# A minibinder against holo-[acyl-carrier-protein] synthase

The surface that the binder covered on holo-[acyl-carrier-protein] synthase from Betaproteobacteria spanned a strand, neighboring helices and a loop. Arginines and lysines lay beside aromatic side chains and a small acidic patch. Every structure and outcome here was computed rather than measured, so even plausible effects on binding remain predictions.

Target sequence: MIYGIGTDVSKVPRIAAALERSGERFARKILGPDEILVYLERSARSPLRGVRYAATRFAAKEAFSKALGLGLRPPMTWHTAQLLNDDLGKPYMACSGALGEFMLQNALVAHISVSDEEDYAIAYAIVERAND

Starting binder: NLWESALFRRMLRDFRRRMAREAARAEASGDEAAGRAARSEAAKDFLVEILLNEDPGEDESEDMRNIRRYRRPYAPYL

Modelled complex:
């Protein structure tokens, strides 16, 4: 059954400005240890690819936090939730530490979709409780 | 500590003024969707300013709780 849903729309230029003002420090505030590696790789290919990566993760974590009904507060934090990609390129929310325990204890499964165009990153999150 | 600083008090005051201004603009125009969008943008700008001004090495859990504390009155726009 559906536990909750959440959406978020974030402006790419807002994230770009934050990254320009503080460089990698802002990225490390909103991205987990595995995400930061992908961010750096994409940024090396072009600054815009890095910005879009950070913007989609910002939107995804906001959307996911809404779907959980917690907001961005423990156990949900910028670093306990990571939006990674599987071998087929499909995004998934990797939940660790206290958040991973919360998801398991409540039998929760997340489904995340992200998209971006020109100036906006859009994220949708559906959290469901597993059957039983 | 950001949360006890004069800088934060100014950031919070500016955020609250912006929220009030956009609420008044929405009422005057009757454009509810544009009003909600503008206030959502203000709330996101406030969040980013907080993240940019938090000291490195502060307790992440406490910072997240404070972010929620000051954004919660505006939850419909987040």
């Amino acid at each position: 059954m559906i536990y909750g849903i959440g959406t978020d729309v974030s402006k790419v230029p807002r994230i770009a400005a934050a990254l320009e003002r503080s460089g990698e420090r802002f990225a490390r505030k909103i991205l987990g240890p595995d995400e930061i590696l992908v961010y750096l790789e994409r940024s090396a290919r072009s600054p815009l690819r890095g910005v879009r990566y950070a913007a989609t993760r910002f939107a995804a974590k906001e959307a996911f936090s809404k779907a959980l009904g917690l907001g961005l507060r423990p156990p949900m934090t910028w670093h306990t939730a990571q939006l990674l990609n599987d071998d087929l390129g499909k995004p998934y929310m990797a939940c660790s530490g206290a958040l991973g325990e919360f998801m398991l204890q409540n039998a929760l499964v997340a489904h995340i979709s992200v998209s971006d165009e020109e100036d906006y990153a859009i994220a949708y999150a559906i959290v469901e409780r597993a059957n039983d | 500590n950001l949360w006890e600083s004069a800088l934060f008090r100014r950031m919070l005051r500016d955020f609250r003024r912006r929220m009030a201004r956009e609420a008044a603009r929405a009422e005057a125009s009757g454009d509810e969707a544009a009003g909600r969008a503008a206030r959502s943008e203000a709330a996101k700008d406030f969040l980013v300013e907080i993240l940019l001004n938090e000291d490195p090495g502060e307790d992440e859990s406490e910072d997240m709780r404070n972010i929620r504390r000051y954004r919660r009155p505006y939850a419909p726009y987040l």

The 78-residue binder met this surface mainly through its second and third helices. Each candidate carried one or more substitutions in the binder and was compared with the incumbent, the best design up to that point.

## Helix 2 and the neighboring contacts

L51I left the design about as likely to bind, by the model. In helix 2, Leu51 rested against the target's Phe26 and Trp78. Isoleucine, which branches closer to the backbone, kept those partners and also reached target Lys29 and Ile30. The wider contact brought no clear advantage, and the starting design remained the incumbent.

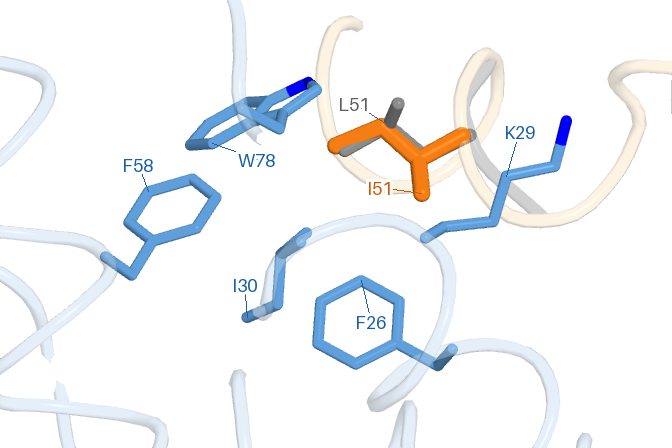
L51I beside target Phe26, Lys29, Ile30 and Trp78, with the old side chain gray, the new one orange and the target's residues blue. These views use one predicted model apiece and draw its polar contacts as dashes; only those that persist from model to model count as bonds in the text.

D45Y/M64Q underperformed badly in silico. Binder Asp45 had formed a salt bridge with target Arg14, while Met64 in helix 3 had nestled against the target's Leu72, Thr77 and Trp78. The candidate could not be placed reliably on the target. Tyrosine removed a charge and glutamine brought a polar amide to a largely nonpolar contact, so either could have been responsible.

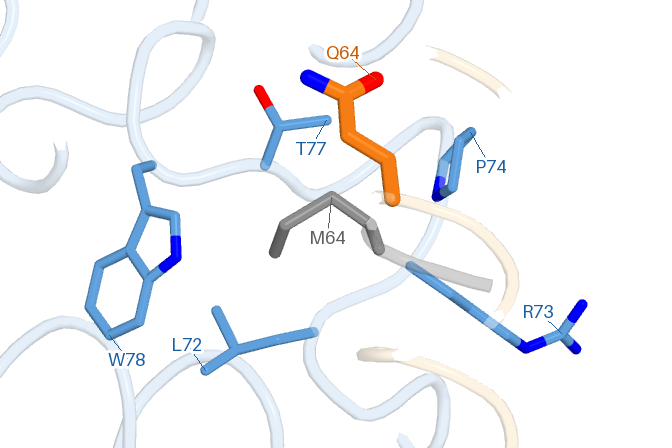
M64Q, laid onto the earlier design's pose, near target Leu72, Thr77 and Trp78.

L52E/E54I was predicted to destabilize the complex severely. Binder Leu52 had lain against target Ala18, Arg21 and Phe26, and Glu54, in the following loop, had paired with target Lys29. No dependable pose emerged. The pair put a charge on a nonpolar contact and took one away from a salt bridge, both plausible costs.

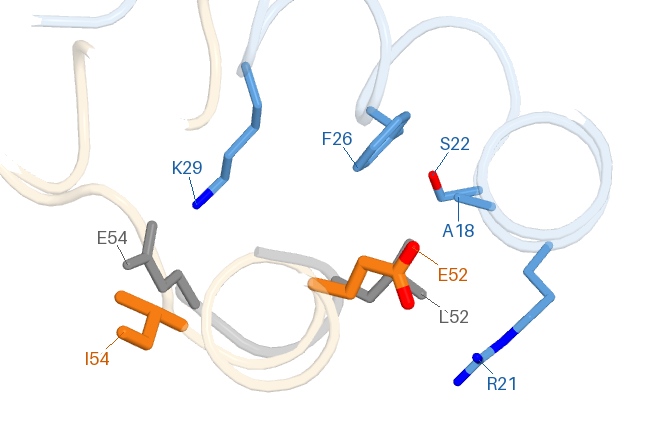
L52E/E54I, overlaid on the earlier pose, with target Ala18, Arg21, Phe26 and Lys29.

With E41I/L51Y, the design became far less likely to bind, by the model. Binder Glu41 had made salt bridges to target Lys11 and Arg14, which isoleucine could not supply. Tyrosine may also have been too bulky or polar for the space beside target Phe26 and Trp78. The candidate's placement was uncertain, and the two effects could not be separated.

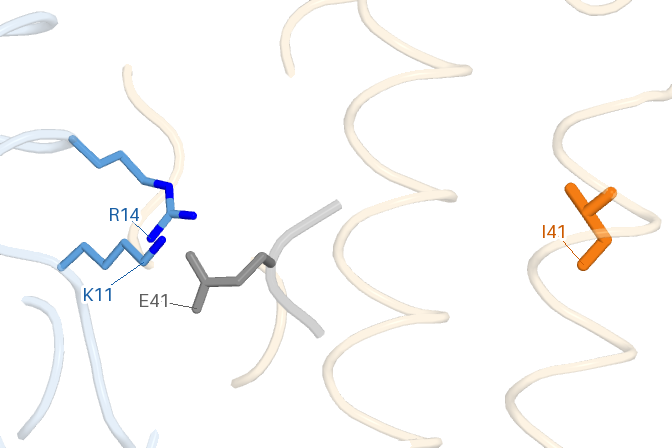
E41I, superimposed on the earlier pose, beside target Lys11 and Arg14.

E27A/L52E was predicted to be very harmful. Glu27, in the binder's first helix, had no lasting contact with the target, so suspicion fell on replacing Leu52 with a carboxylate beside target Ala18 and Phe26. There was no trustworthy pose to confirm this, and an effect of alanine on the binder's own fold remained possible.

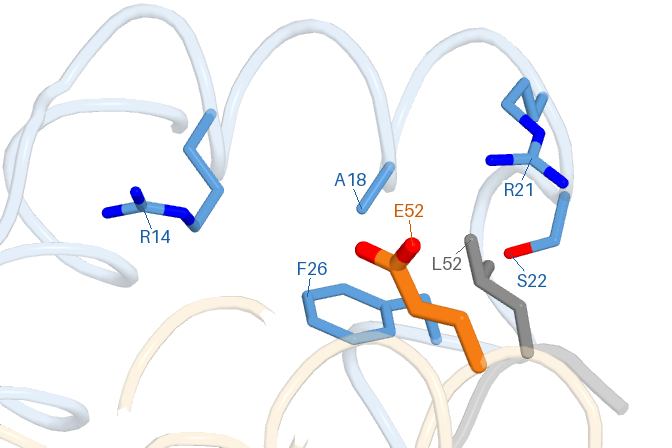
L52E, laid onto the earlier pose, among target Ala18, Arg21, Ser22 and Phe26.

E41D/L52A performed on a par with the incumbent in silico and was not kept. Binder Asp41 preserved the salt bridges to target Lys11 and Arg14 and added a backbone hydrogen bond to the latter. Ala52 gave up the leucine's packing, and its backbone hydrogen-bonded to target Ser22 instead of Arg25. Elsewhere, binder Lys44 gained a hydrogen bond to the backbone of target Val9, while binder Glu49 lost its salt bridge with target Arg21. Gains may have offset losses, but in this pairing position 52 tolerated a small nonpolar side chain.

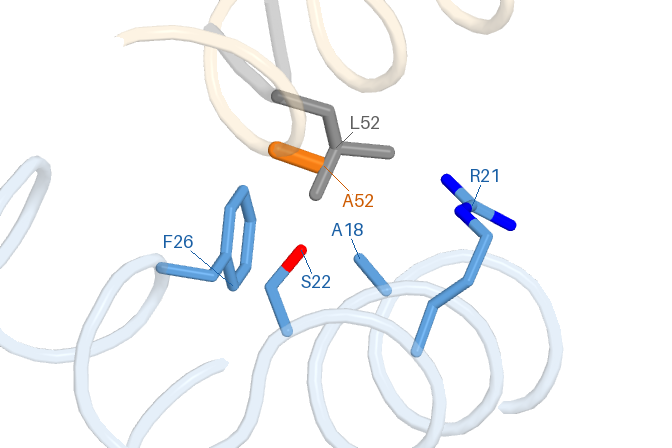
L52A with target Ala18, Arg21, Ser22 and Phe26.

## Helix 3 and the target's loop

The L52E/R68S candidate underperformed by a wide margin in silico. Arg68 in helix 3 had leaned on target Arg73, bringing like charges together, and serine removed the binder's share of that charge. No convincing complex was obtained. Because L52E had now appeared with different partners in very poor candidates, it was the likelier cause.

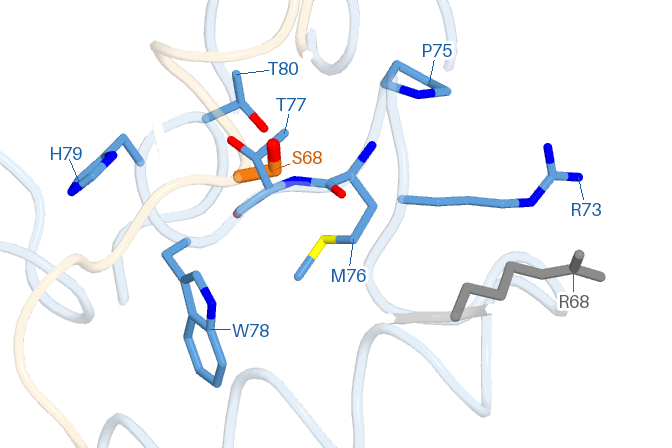
R68S, overlaid on the earlier pose, near target Arg73, Thr77 and Trp78.

E60L was predicted to destabilize the complex. Glu60 in helix 3 had rested against target Thr77 and His79 and hydrogen-bonded to the histidine. A leucine side chain cannot make that bond, and the candidate had no well-defined position on the target. This part of the loop appeared to prefer a polar partner.

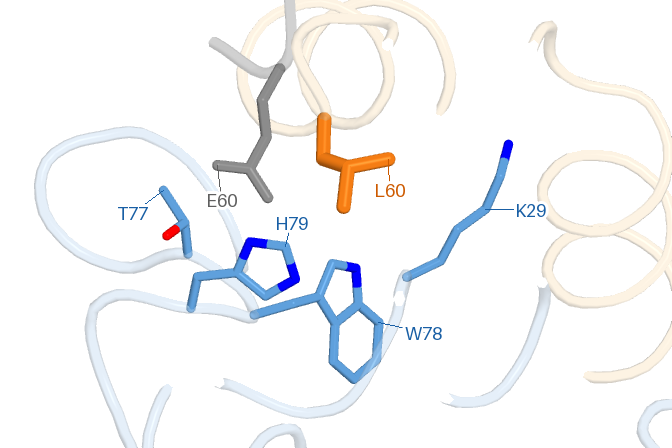
E60L beside target Thr77, Trp78 and His79.

E58S/S61E outperformed the incumbent in silico and took its place. In the binder's loop, Glu58 had made no steady contact, whereas Ser58 grazed target Lys29. In helix 3, Ser61 had only brushed target Pro74, and the longer Glu61 settled against it. The backbone hydrogen bond from binder Leu78 to target Lys66 was lost. Better coverage of the proline ring may explain the gain, although neither substitution was tested alone.

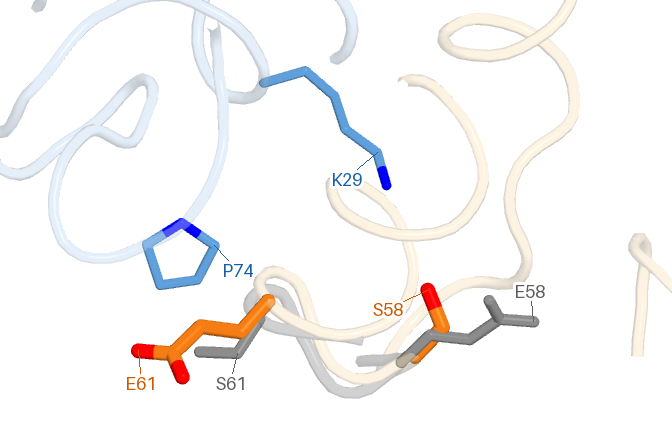
E58S/S61E with target Lys29 and Pro74.

## The aromatic patch and the charges around it

L51I, now made alongside Ser58 and Glu61, was predicted to be helpful and was carried forward. As before, isoleucine added target Lys29 and Ile30 to the contacts with Phe26 and Trp78. This time binder Glu60 also gained a hydrogen bond to target Thr77, and binder Leu78 recovered its backbone bond to target Lys66, though binder Met64 lost touch with target Arg73. The same local contacts had earlier made no clear difference, which suggested that their value depended on how the rest of the binder sat.

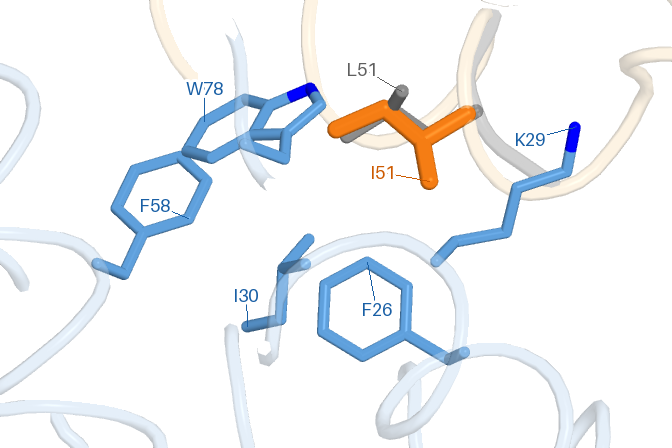
L51I among target Phe26, Lys29, Ile30, Phe58 and Trp78.

K44E made the design less likely to bind, by the model. Lys44 in helix 2 had formed salt bridges with target Asp8 and Glu62, despite lying near target Lys66. Glutamate found a salt bridge with target Arg14, a hydrogen bond to Ser10 and contact with Phe58, but it also put negative charge beside target Asp8. Binder Met64 drew away from target Pro74, and the bond from binder Leu78 to target Lys66 disappeared. The new contacts apparently could not repay the loss of a positive charge at the acidic patch.

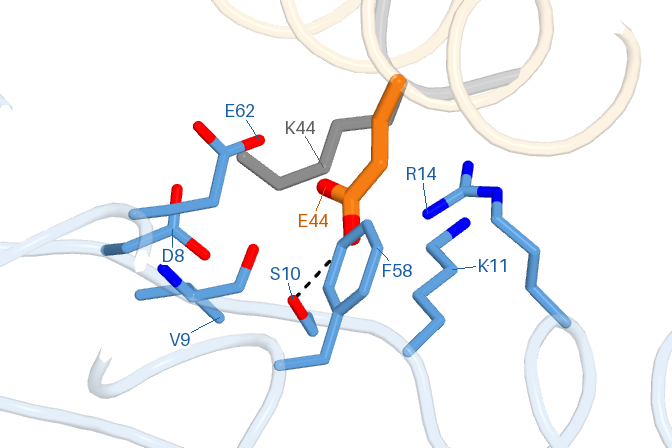
K44E with target Asp8, Ser10, Arg14, Phe58 and Glu62.

R68S on its own was predicted to stabilize the complex, and this candidate became the incumbent. Serine still touched target Arg73, but without holding a second positive charge against it. Relief of that repulsion was the probable benefit. The result also pointed to L52E as the problem in L52E/R68S, showing how a harmful partner can hide a useful substitution.

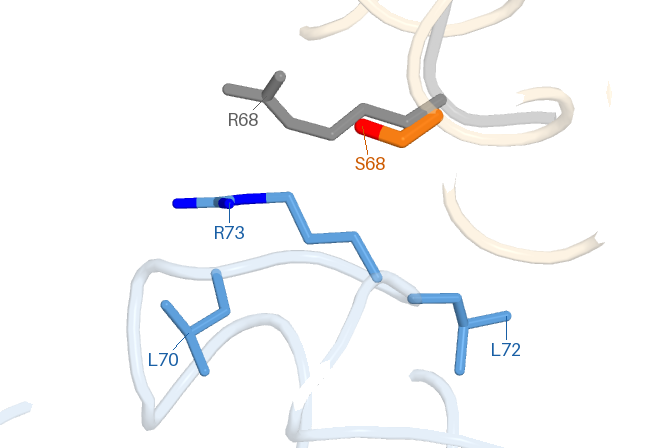
R68S beside target Leu70, Leu72 and Arg73.

L52E alone was predicted to be severely harmful. Leucine's contacts with target Ala18, Arg21 and Phe26 gave way to no reliable pose, as in every pairing that had included this substitution. A nearby arginine might seem to invite glutamate, but the cost of stripping water from a carboxylate against alanine and phenylalanine probably dominated. Since alanine had been tolerated at position 52, the added charge was a better explanation than the missing leucine.

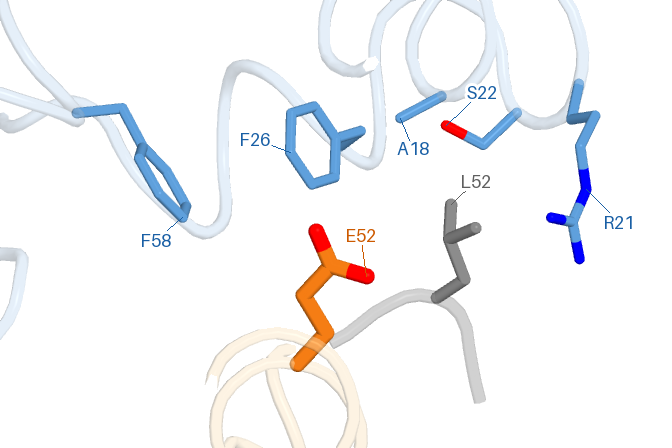
L52E, superimposed on the earlier pose, near target Ala18, Arg21, Phe26 and Phe58.

K44R underperformed drastically in silico. Arginine retained the positive charge with which binder Lys44 had engaged target Asp8 and Glu62, yet the candidate could not be positioned with confidence. Its longer side chain and broad, flat guanidinium group may not have fitted where lysine's compact tip did. Taken with K44E, this suggested that the site selected for shape as well as charge.

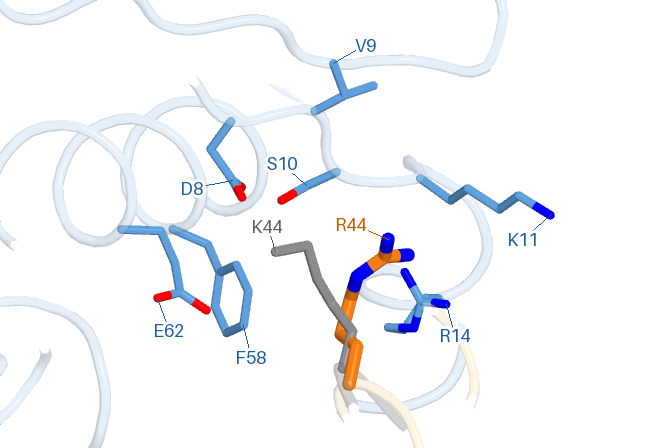
K44R, laid onto the earlier pose, with target Asp8, Arg14 and Glu62.

For I51K/M64I, the prediction was a strongly destabilized complex. Binder Ile51 had contacted target Phe26, Lys29, Ile30 and Trp78, while binder Met64 had spread across the target's Leu72, Arg73, Pro74, Thr77 and Trp78. With no credible pose, the reasons could only be inferred. Lysine would have brought charge into a mostly hydrophobic site next to another lysine, and isoleucine lacked methionine's flexible reach.

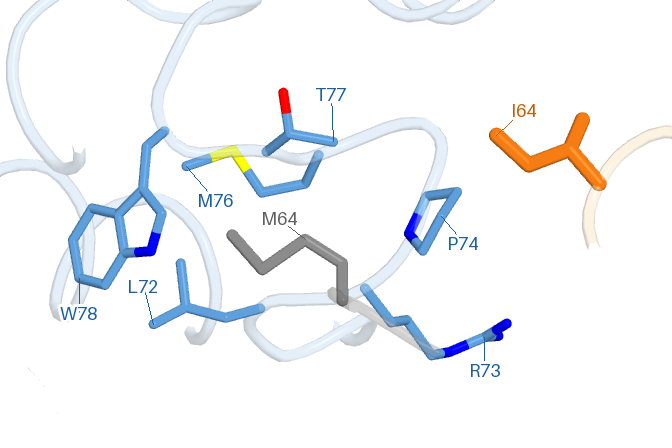
M64I, overlaid on the earlier pose, against target Leu72, Pro74, Thr77 and Trp78.

## Along the target's basic residues

E41D/E60N was predicted to be harmless, but offered no clear gain and was not adopted. Binder Asp41 again held the salt bridges to target Lys11 and Arg14, though it lost glutamate's packing against the lysine. Binder Asn60 kept a hydrogen bond to target His79 while giving up the other contacts with that residue and Thr77. Set beside E60L, this suggested that hydrogen bonding mattered more than negative charge at position 60.

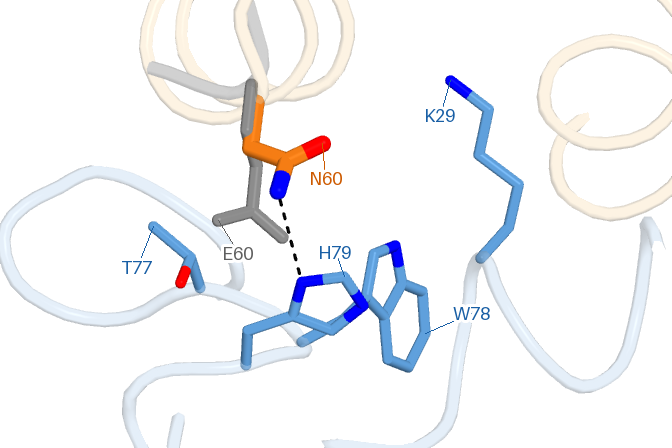
E60N near target Thr77, Trp78 and His79.

After E49S, the design was much less likely to bind, by the model. Glu49 in helix 2 had formed a salt bridge with target Arg21, and the short, neutral serine left the candidate without a dependable pose. Loss of that bridge was an incomplete explanation, because it had also vanished in E41D/L52A without an overall penalty.

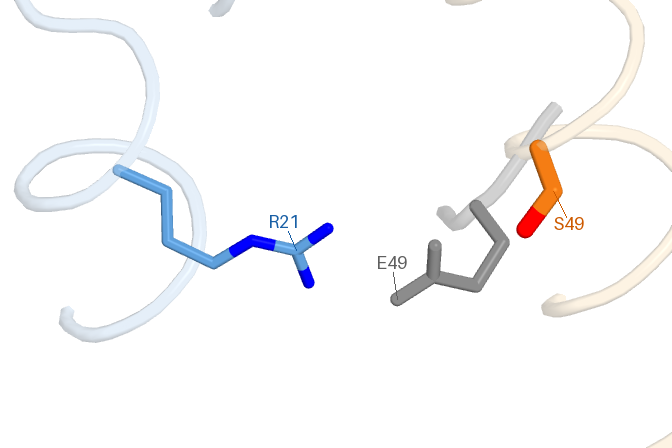
E49S, superimposed on the earlier pose, opposite target Arg21.

E41Q/V48D underperformed heavily in silico. Glutamine removed the charge that binder Glu41 had offered to target Lys11 and Arg14. Binder Val48 had sat against target Arg14 and Phe58, so aspartate would have pressed a carboxylate toward an aromatic ring. The binding arrangement was left unresolved, and either change might have accounted for the decline.

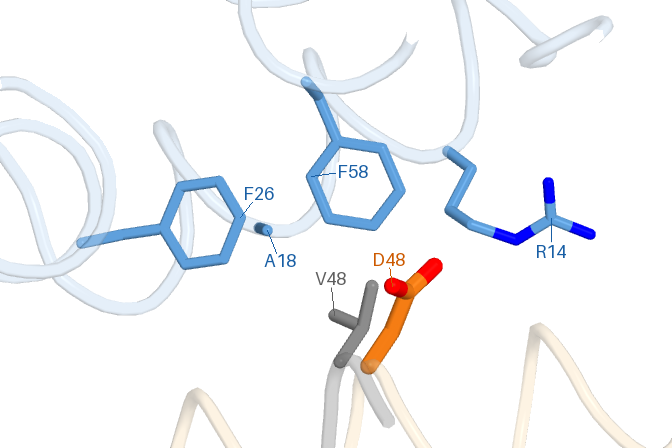
V48D, laid onto the earlier pose, among target Arg14, Ala18, Phe26 and Phe58.

E49D was predicted to leave the stability of the complex about unchanged, and the incumbent stayed. The shorter aspartate made only glancing contact with target Arg21 in place of the salt bridge, while binder Val48 gained contact with target Phe26. Aspartate was tolerated where serine was not, so negative charge near this basic surface may have mattered more than a particular ion pair.

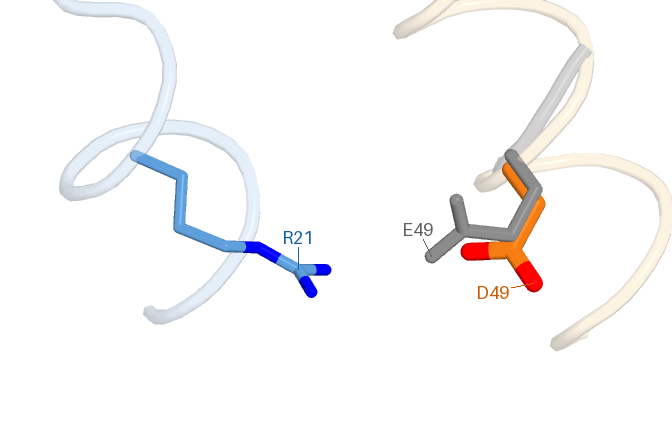
E49D beside target Arg21.

## The interface as a whole

The best design overall carried L51I/E58S/S61E/R68S. By the model, it was far more likely to bind than the starting design, and its interface was predicted with confidence.

Final binder: NLWESALFRRMLRDFRRRMAREAARAEASGDEAAGRAARSEAAKDFLVEIILNEDPGSDEEEDMRNISRYRRPYAPYL

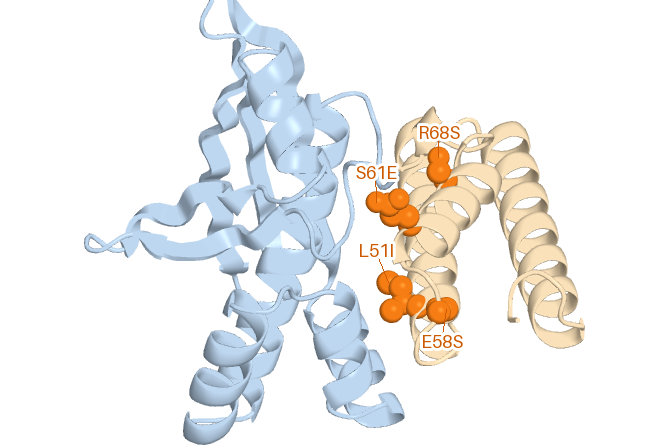
The whole final complex, with the target pale blue, the binder pale orange and the side chains that differ from the start as orange spheres.

The predictions favored a hydrophobic center made of binder Leu47, Val48, Ile51, Leu52 and Met64, covering the target's Phe26, Phe58, Leu72 and Trp78. Isoleucine was preferred at position 51 once Ser58 and Glu61 were present, and position 52 accepted leucine or, in one pairing, alanine.

Around that center, they favored acidic binder side chains at positions 41 and 49, facing target Lys11, Arg14 and Arg21, and specifically lysine at 44, facing target Asp8 and Glu62. Binder Asp45, Glu54 and Arg71 supplied further salt bridges, though none was tested alone. Along the target's loop, the preferred binder had a hydrogen-bonding side chain at 60, Glu61 in combination with Ser58, and a small neutral serine at 68.

The predictions argued against glutamate at binder position 52, glutamate or arginine at 44, serine at 49, leucine at 60, and arginine at 68 beside target Arg73. Charges at binder positions 48 and 51 also looked best avoided, although that evidence came only from paired substitutions.